User: The target is a DUF4440 domain-containing protein from Xanthomonadaceae.

Target sequence: MQVRPIRSPTLGPLLLTAALALAACARPGPEQRLRESLQALQAAVEERDADALEGALAEDFIGPGGLDRAGARRLAQASFLRYRHVGVSLGPADVRLRGDRAEVSFTAALTGGSGRLPDAARLYAVRTGWREVEGEWRLVSAEWTPRS

Starting binder: MTLVEKAKEILEMAKQNPKKAAGYSLEDLLFDIENEDKLSDEEDEQMMEIFFDFMDILGENSQ

Backbone model:
Amino acid sequence: MQVRPIRSPTLGPLLLTAALALAACARPGPEQRLRESLQALQAAVEERDADALEGALAEDFIGPGGLDRAGARRLAQASFLRYRHVGVSLGPADVRLRGDRAEVSFTAALTGGSGRLPDAARLYAVRTGWREVEGEWRLVSAEWTPRS
Amino acid sequence: MTLVEKAKEILEMAKQNPKKAAGYSLEDLLFDIENEDKLSDEEDEQMMEIFFDFMDILGENSQ
């Protein structure tokens, strides 16, 4: 009647603990974790989450024109309040790892507006610099150039 | 001045001083919803275009 399959409760938690430990030991390599961090940054923009976006930046982040972490957060937050729809599509990422640092390059298509027909997508060639600290990649630099 | 006209002035300042563009307060204007919270669809698209033109200037002068 009851679906309590474990007669030894200590054995069940031990196997779960071991599975979690094995998953941690088999966690994705640094490139895959970096690609996941890039996806999280994309999601923060699309979800209009300025806190998540700021959290993805290193404290010493420097963007275009000397835009710092606080400036990037403020510009993003203002943009999210002003524009109801924000879309980000990333082309294939070229990842170059060097120890706890990486460079990631890609084309980004940014859209925004009040409707579902923003033909005004802007394309950017994006170069980003990253640093891994305690297993987490943080964005330390970003440069972009308009492609159209 | 309308919000769009103020944004155009900021964009022109950025065009004239591209290396200082990150110091111009476009975000303060975008936060000023009380002044222009009823923008038409056309004005919203103009604001979006101005914002992306500003981002283009930032990007081209990041080096």

All structures and effects on binding here are a prediction model's best guesses, not measurements.

What does the replacement M48L do to the binder?

Advisor: M48, in helix 3, lies against the target's Y83 and G112, with a backbone hydrogen bond to Y83. By the model, the design is about as likely to bind as before, so the starting binder remains the parent sequence. Leucine keeps the packing without the hydrogen bond, suggesting that a similarly sized hydrophobic side chain is enough.

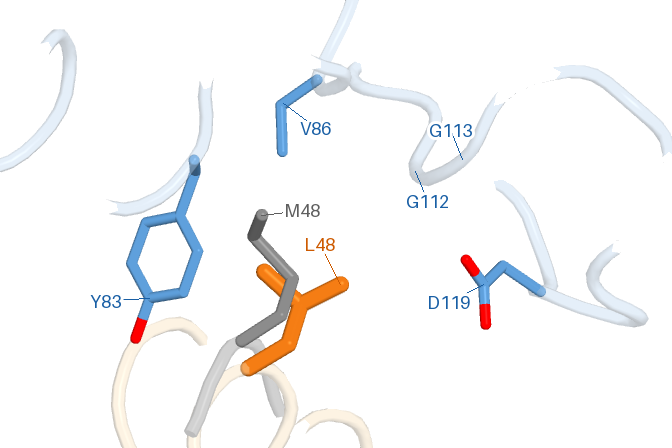
M48L near the target's Y83, G112 and G113, with the old side chain gray, the new one orange and target residues blue. These views use one predicted model apiece and draw its polar contacts as dashes; a bond that most other predictions lack is treated as absent in the text.

User: And K19H?

Advisor: K19 sits in a loop and only grazes the target's G65. The predicted chance of binding hardly moves, and the parent sequence stays. Histidine grazes G65 too, while the binder's F51 loses contact with target L75. This side chain probably contributes little.

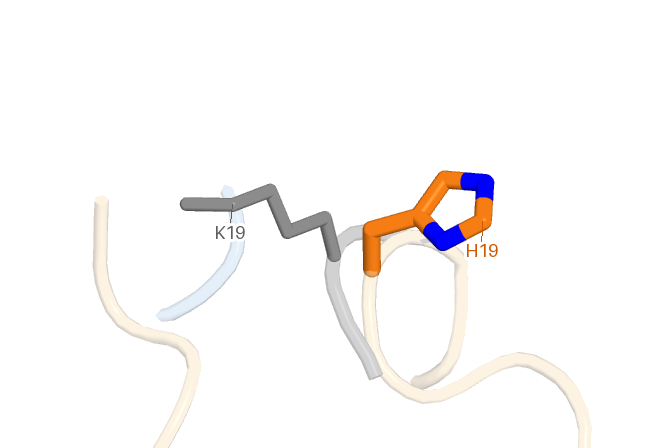
K19H, with no target residue close enough to be drawn.

User: What about L39M/D44Y/M48F/S62R?

Advisor: Loop residues L39 and S62 rest on the target's R82 and P64, respectively. In helix 3, D44 forms a salt bridge with R82, and M48 meets Y83 and G112. The model finds this design less likely to bind and cannot place it reliably. Losing the salt bridge or crowding position 48 could be responsible, but the replacements are not separated.

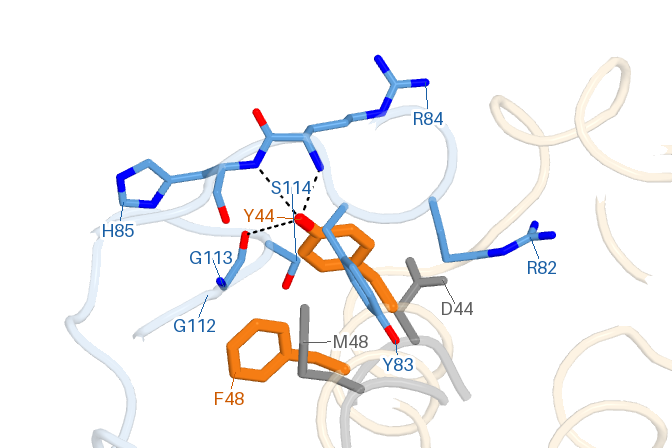
M48F and D44Y near the target's R82, Y83 and G112.

User: How does D44N/L58A fare?

Advisor: D44 pairs with the target's R82, while L58, in helix 3, brushes P64, G65 and W144. Binding becomes less likely in the prediction, with no dependable pose. Asparagine removes the charge and alanine removes hydrophobic bulk, and either could matter.

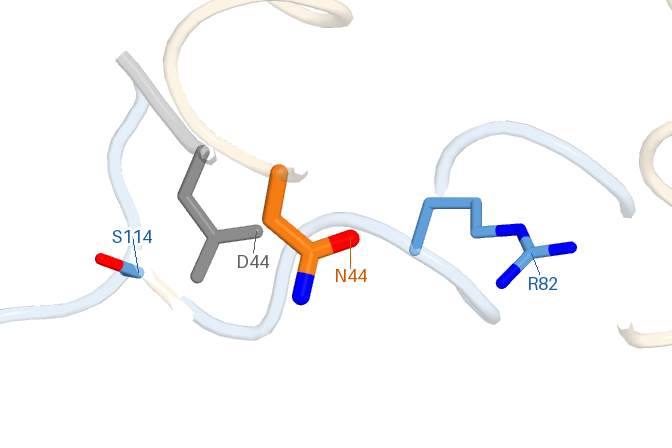
D44N beside the target's R82 and S114.

User: What happens with D41N/D53W/M55K/L58R?

Advisor: All lie in helix 3. D41 skims the target's S114, D53 forms a salt bridge with R122, and L58 lies at the edge of P64, G65 and W144. M55 nestles against L75 and W144, with a backbone hydrogen bond to the latter. This design is less likely to bind, by the model, and its position is uncertain. Removing acids and adding positive charges plausibly suits an arginine-rich surface poorly, though no single replacement can be blamed.

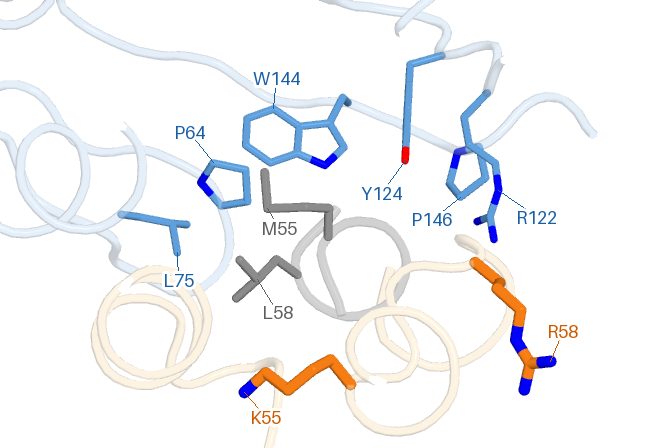
M55K and L58R, overlaid on the parent's pose, near the target's P64, L75 and W144.

User: And M55H alone?

Advisor: M55 is the methionine against the target's L75 and W144. Histidine there lowers the predicted likelihood of binding and leaves the docking unresolved. A rigid, polar ring probably fits this hydrophobic patch less well than a flexible, nonpolar chain.

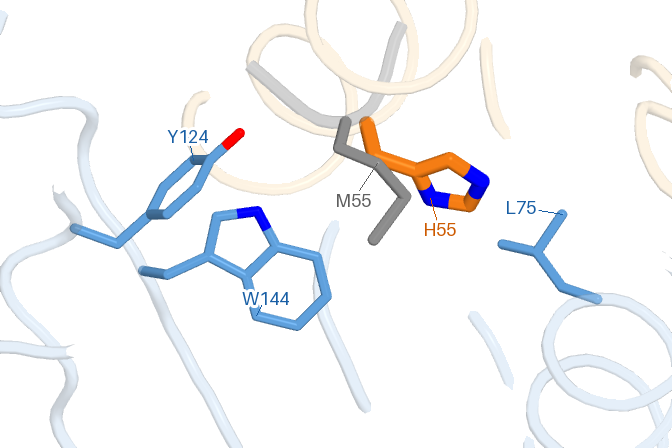
M55H, overlaid on the parent's pose, with the target's L75, Y124 and W144.

User: What does E27R do?

Advisor: E27, in helix 2, contacts the target's R74 and L75 and forms a salt bridge with R74. The model rates the design less likely to bind and offers no trustworthy arrangement. Reversing the charge presumably turns attraction to R74 into repulsion.

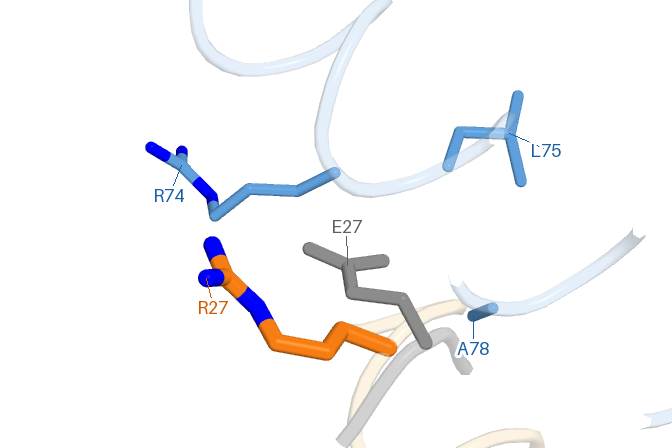
E27R near the target's R74, L75 and A78.

User: How about M55E?

Advisor: This again replaces the side chain lying on the target's L75 and W144. Binding is predicted to be less likely, and no clear pose emerges. Burying a carboxylate is costly. Together with histidine, and lysine in its combination, this suggests that position 55 needs to be nonpolar.

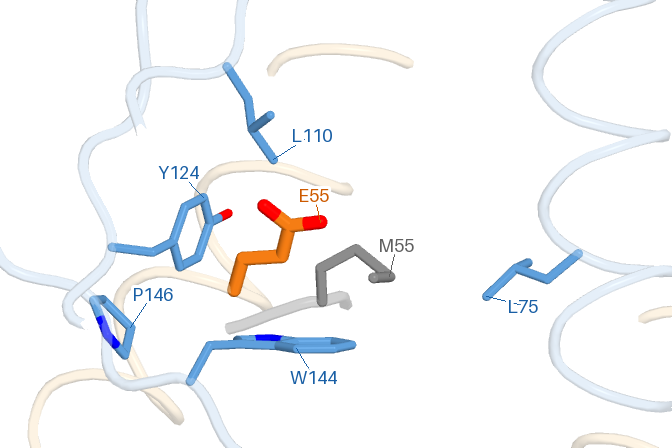
M55E, overlaid on the parent's pose, near the target's L75, Y124 and W144.

User: And G59M?

Advisor: G59, in helix 3, makes only glancing contact with the target's P64 and W144. With methionine the design is less likely to bind, according to the model, which cannot settle on a placement. Glycine may let the helix approach closely where a long side chain has no room.

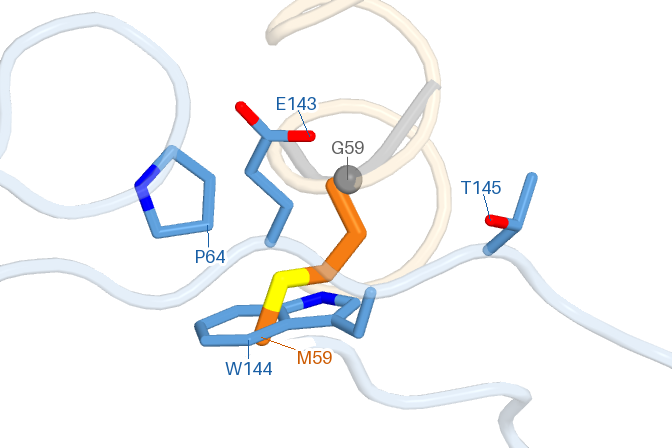
G59M, overlaid on the parent's pose, near the target's P64, E143 and W144.

User: What comes of D56G/L58N?

Advisor: D56, in helix 3, forms a salt bridge with the target's R122, hydrogen-bonds to Y124 and leans on P146. L58 lightly meets P64, G65 and W144. The predicted chance of binding falls and the pose is unreliable, so the starting binder is still the parent sequence. Glycine cannot make aspartate's polar contacts and may loosen the helix, while asparagine makes position 58 polar. Their shares are unknown.

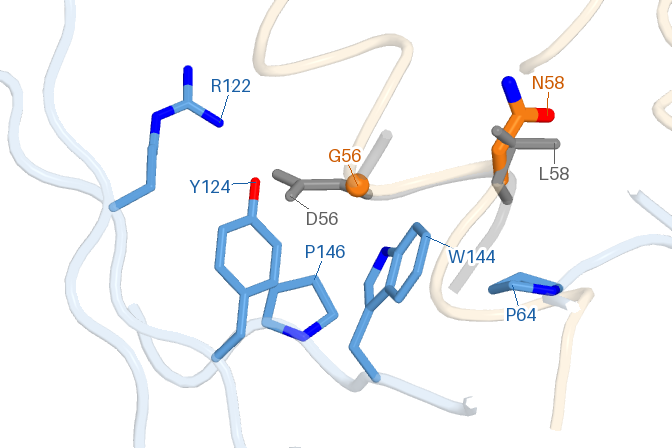
D56G and L58N, overlaid on the parent's pose, near the target's P64, R122, Y124 and W144.

User: What about S25M/E36D/S40T/L58M?

Advisor: S25 and E36 in helix 2, and S40 in a loop, have no consistent contact with the target. L58 brushes its P64, G65 and W144. By the model, this design is far more likely to bind, and it becomes the parent sequence.

M58 now rests against G65 and L67, M25 grazes L75, D36 grazes R82, and T40 stays clear. The binder also shifts: its P18, L26 and L29 gain contact with target G65, R74 and A78, respectively. Its E27 leaves R74, giving up the salt bridge, and its L30 leaves A78. The methionines may support a snugger fit, but no replacement can be credited alone.

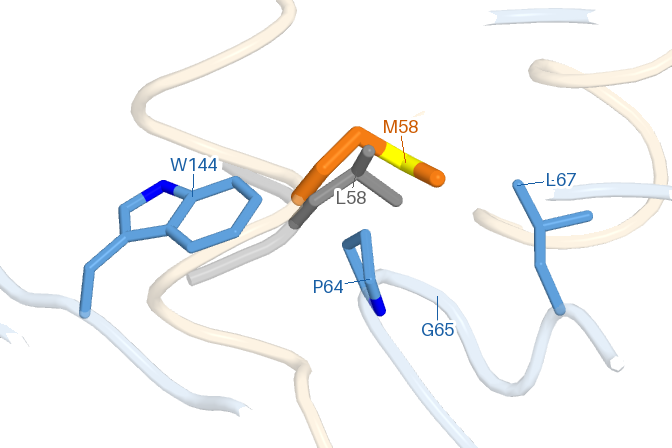
L58M among the target's P64, G65, L67 and W144.

User: What does L26W do to this parent sequence?

Advisor: L26, in helix 2, sits against the target's R74 and L75. Tryptophan makes binding far less likely in the model, with no credible pose. Its large ring is probably too bulky for the space between the binder's and the target's helices.

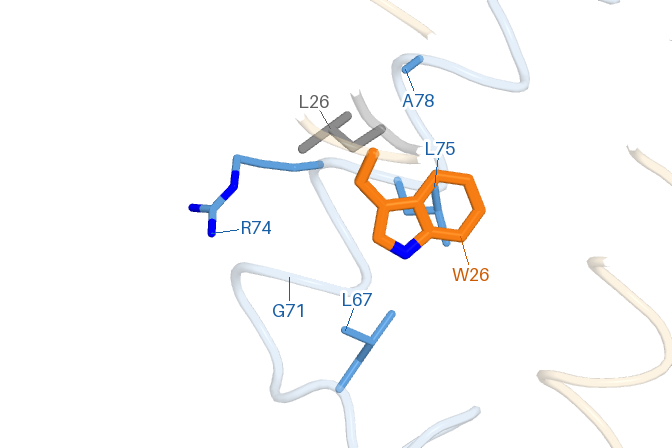
L26W, overlaid on the parent's pose, near the target's R74, L75 and A78.

User: And K19Y/D53E/G59W/S62I?

Advisor: K19 skims the target's G65 and G66, D53 pairs with R122, G59 just reaches W144, and S62 now lies against E143. The design is predicted to be far less likely to bind and cannot be positioned with confidence, so the parent sequence stays. Crowding by W59 would agree with G59M, although the other replacements may contribute.

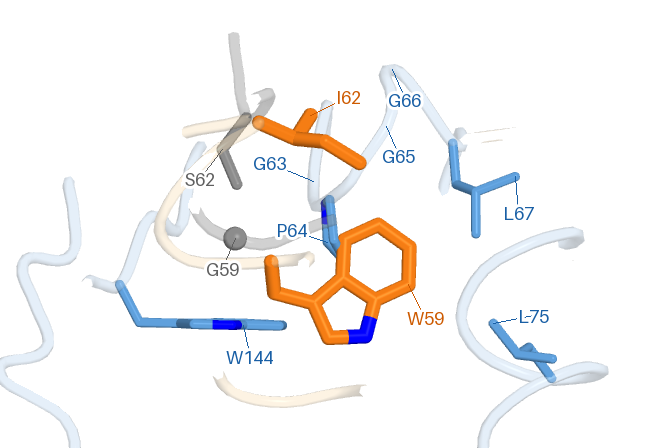
G59W and S62I, overlaid on the parent's pose, near the target's P64, G65 and W144.

User: How does D36E fare?

Advisor: D36, in helix 2, has only a faint contact with the target's R82. Restoring the original glutamate makes the design more likely to bind, by the model, and gives a new parent sequence. E36 holds no lasting target contact here. Elsewhere, the binder's M58 gains a backbone-to-backbone hydrogen bond with G65, and its L29 loses contact with S79. Local contacts do not explain the gain, though glutamate generally favors a helix more than aspartate does.

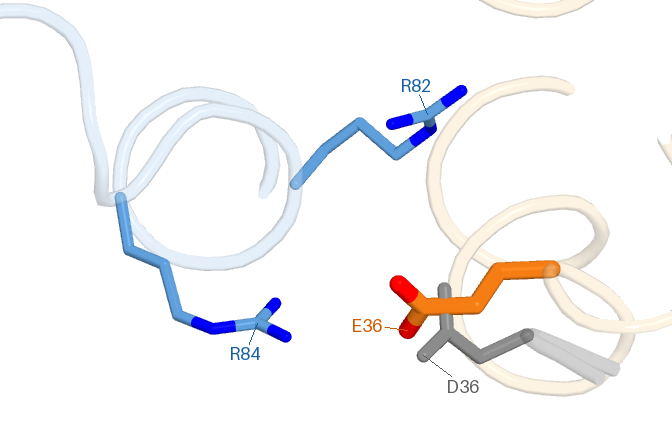
D36E near the target's R82 and R84.

User: What about M13K/D28H?

Advisor: Neither M13, in helix 1, nor D28, in helix 2, is regularly in touch with the target. The model judges this design far more likely to bind, and it takes over as the parent sequence.

The new side chains also stay off the target. However, the binder's backbone gains hydrogen bonds to the target's backbone, from K19 to G66 and from A21 and A22 to G65. The binder's L29, F51 and F52 lose contact with R82, S79 and V86, respectively. The effect looks indirect, perhaps through how the binder's helices sit, and cannot be assigned to either replacement.

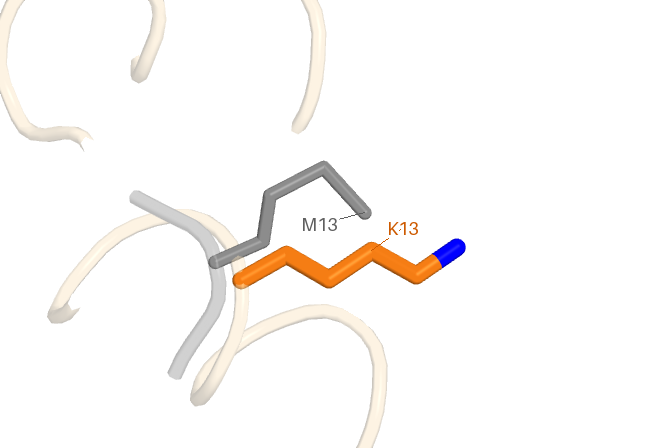
M13K, with no target residue close enough to be drawn.

User: And L29R/I33R/F51Y/E60D?

Advisor: In helix 2, L29 covers the target's A78, and I33 meets A78, L81 and R82. In helix 3, F51 lies on Y83 and E60 on P146. Predicted binding becomes far less likely, with no well-defined pose, and the parent sequence is kept. Arginines on a hydrophobic face beside R82 are a plausible cause, but F51Y and E60D may share the blame.

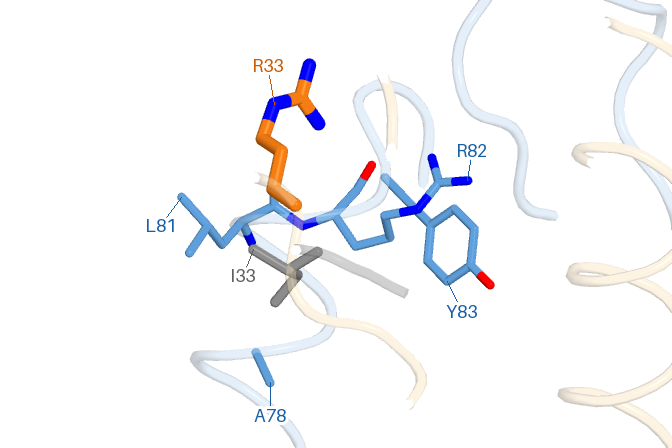
I33R, overlaid on the parent's pose, near the target's A78, L81 and R82.

User: Which design is best overall?

Advisor: It is the one carrying M13K/S25M/D28H/S40T/L58M relative to the start. By the model, it is far more likely to bind than the starting binder, and its interface is predicted with confidence.

Final binder: MTLVEKAKEILEKAKQNPKKAAGYMLEHLLFDIENEDKLTDEEDEQMMEIFFDFMDIMGENSQ

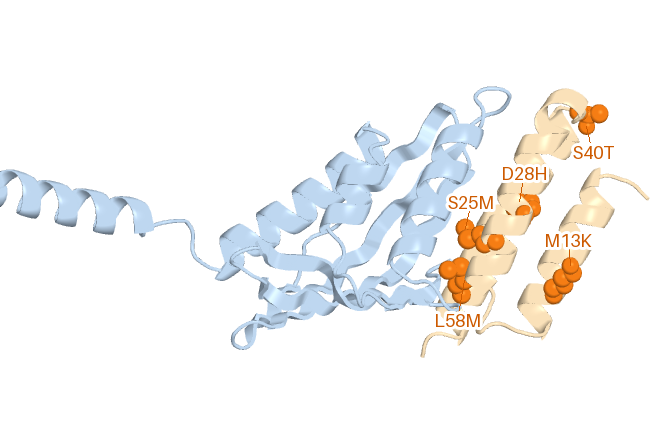
The final complex, with the target pale blue, the binder pale orange and the side chains that differ from the start as orange spheres.

User: What does this target want from a binder?

Advisor: The predictions favor hydrophobic packing flanked by acids. On helix 2, the binder's M25, L26, L29 and I33 cover the target's helix from R74 to R82. On helix 3, M48 and F51 meet Y83, F52 meets A120 and R122, and M55 and M58 lie against W144. Position 48 tolerates leucine, and methionine is the favored residue among those tried at 55.

In the final model, the binder's D32, E36 and D44 pair with target R82, D41 and D44 with R116, and E49, D53 and D56 with R122, though none of these bridges is tested alone. The binder's backbone at 19, 21 and 22 bonds to the target's G65 and G66 loop, and replacements away from the interface may help seat it.

The predictions argue against polar or charged side chains at 55, a bulky ring at 26, a large side chain in place of G59, and new positive charges facing the target's arginines.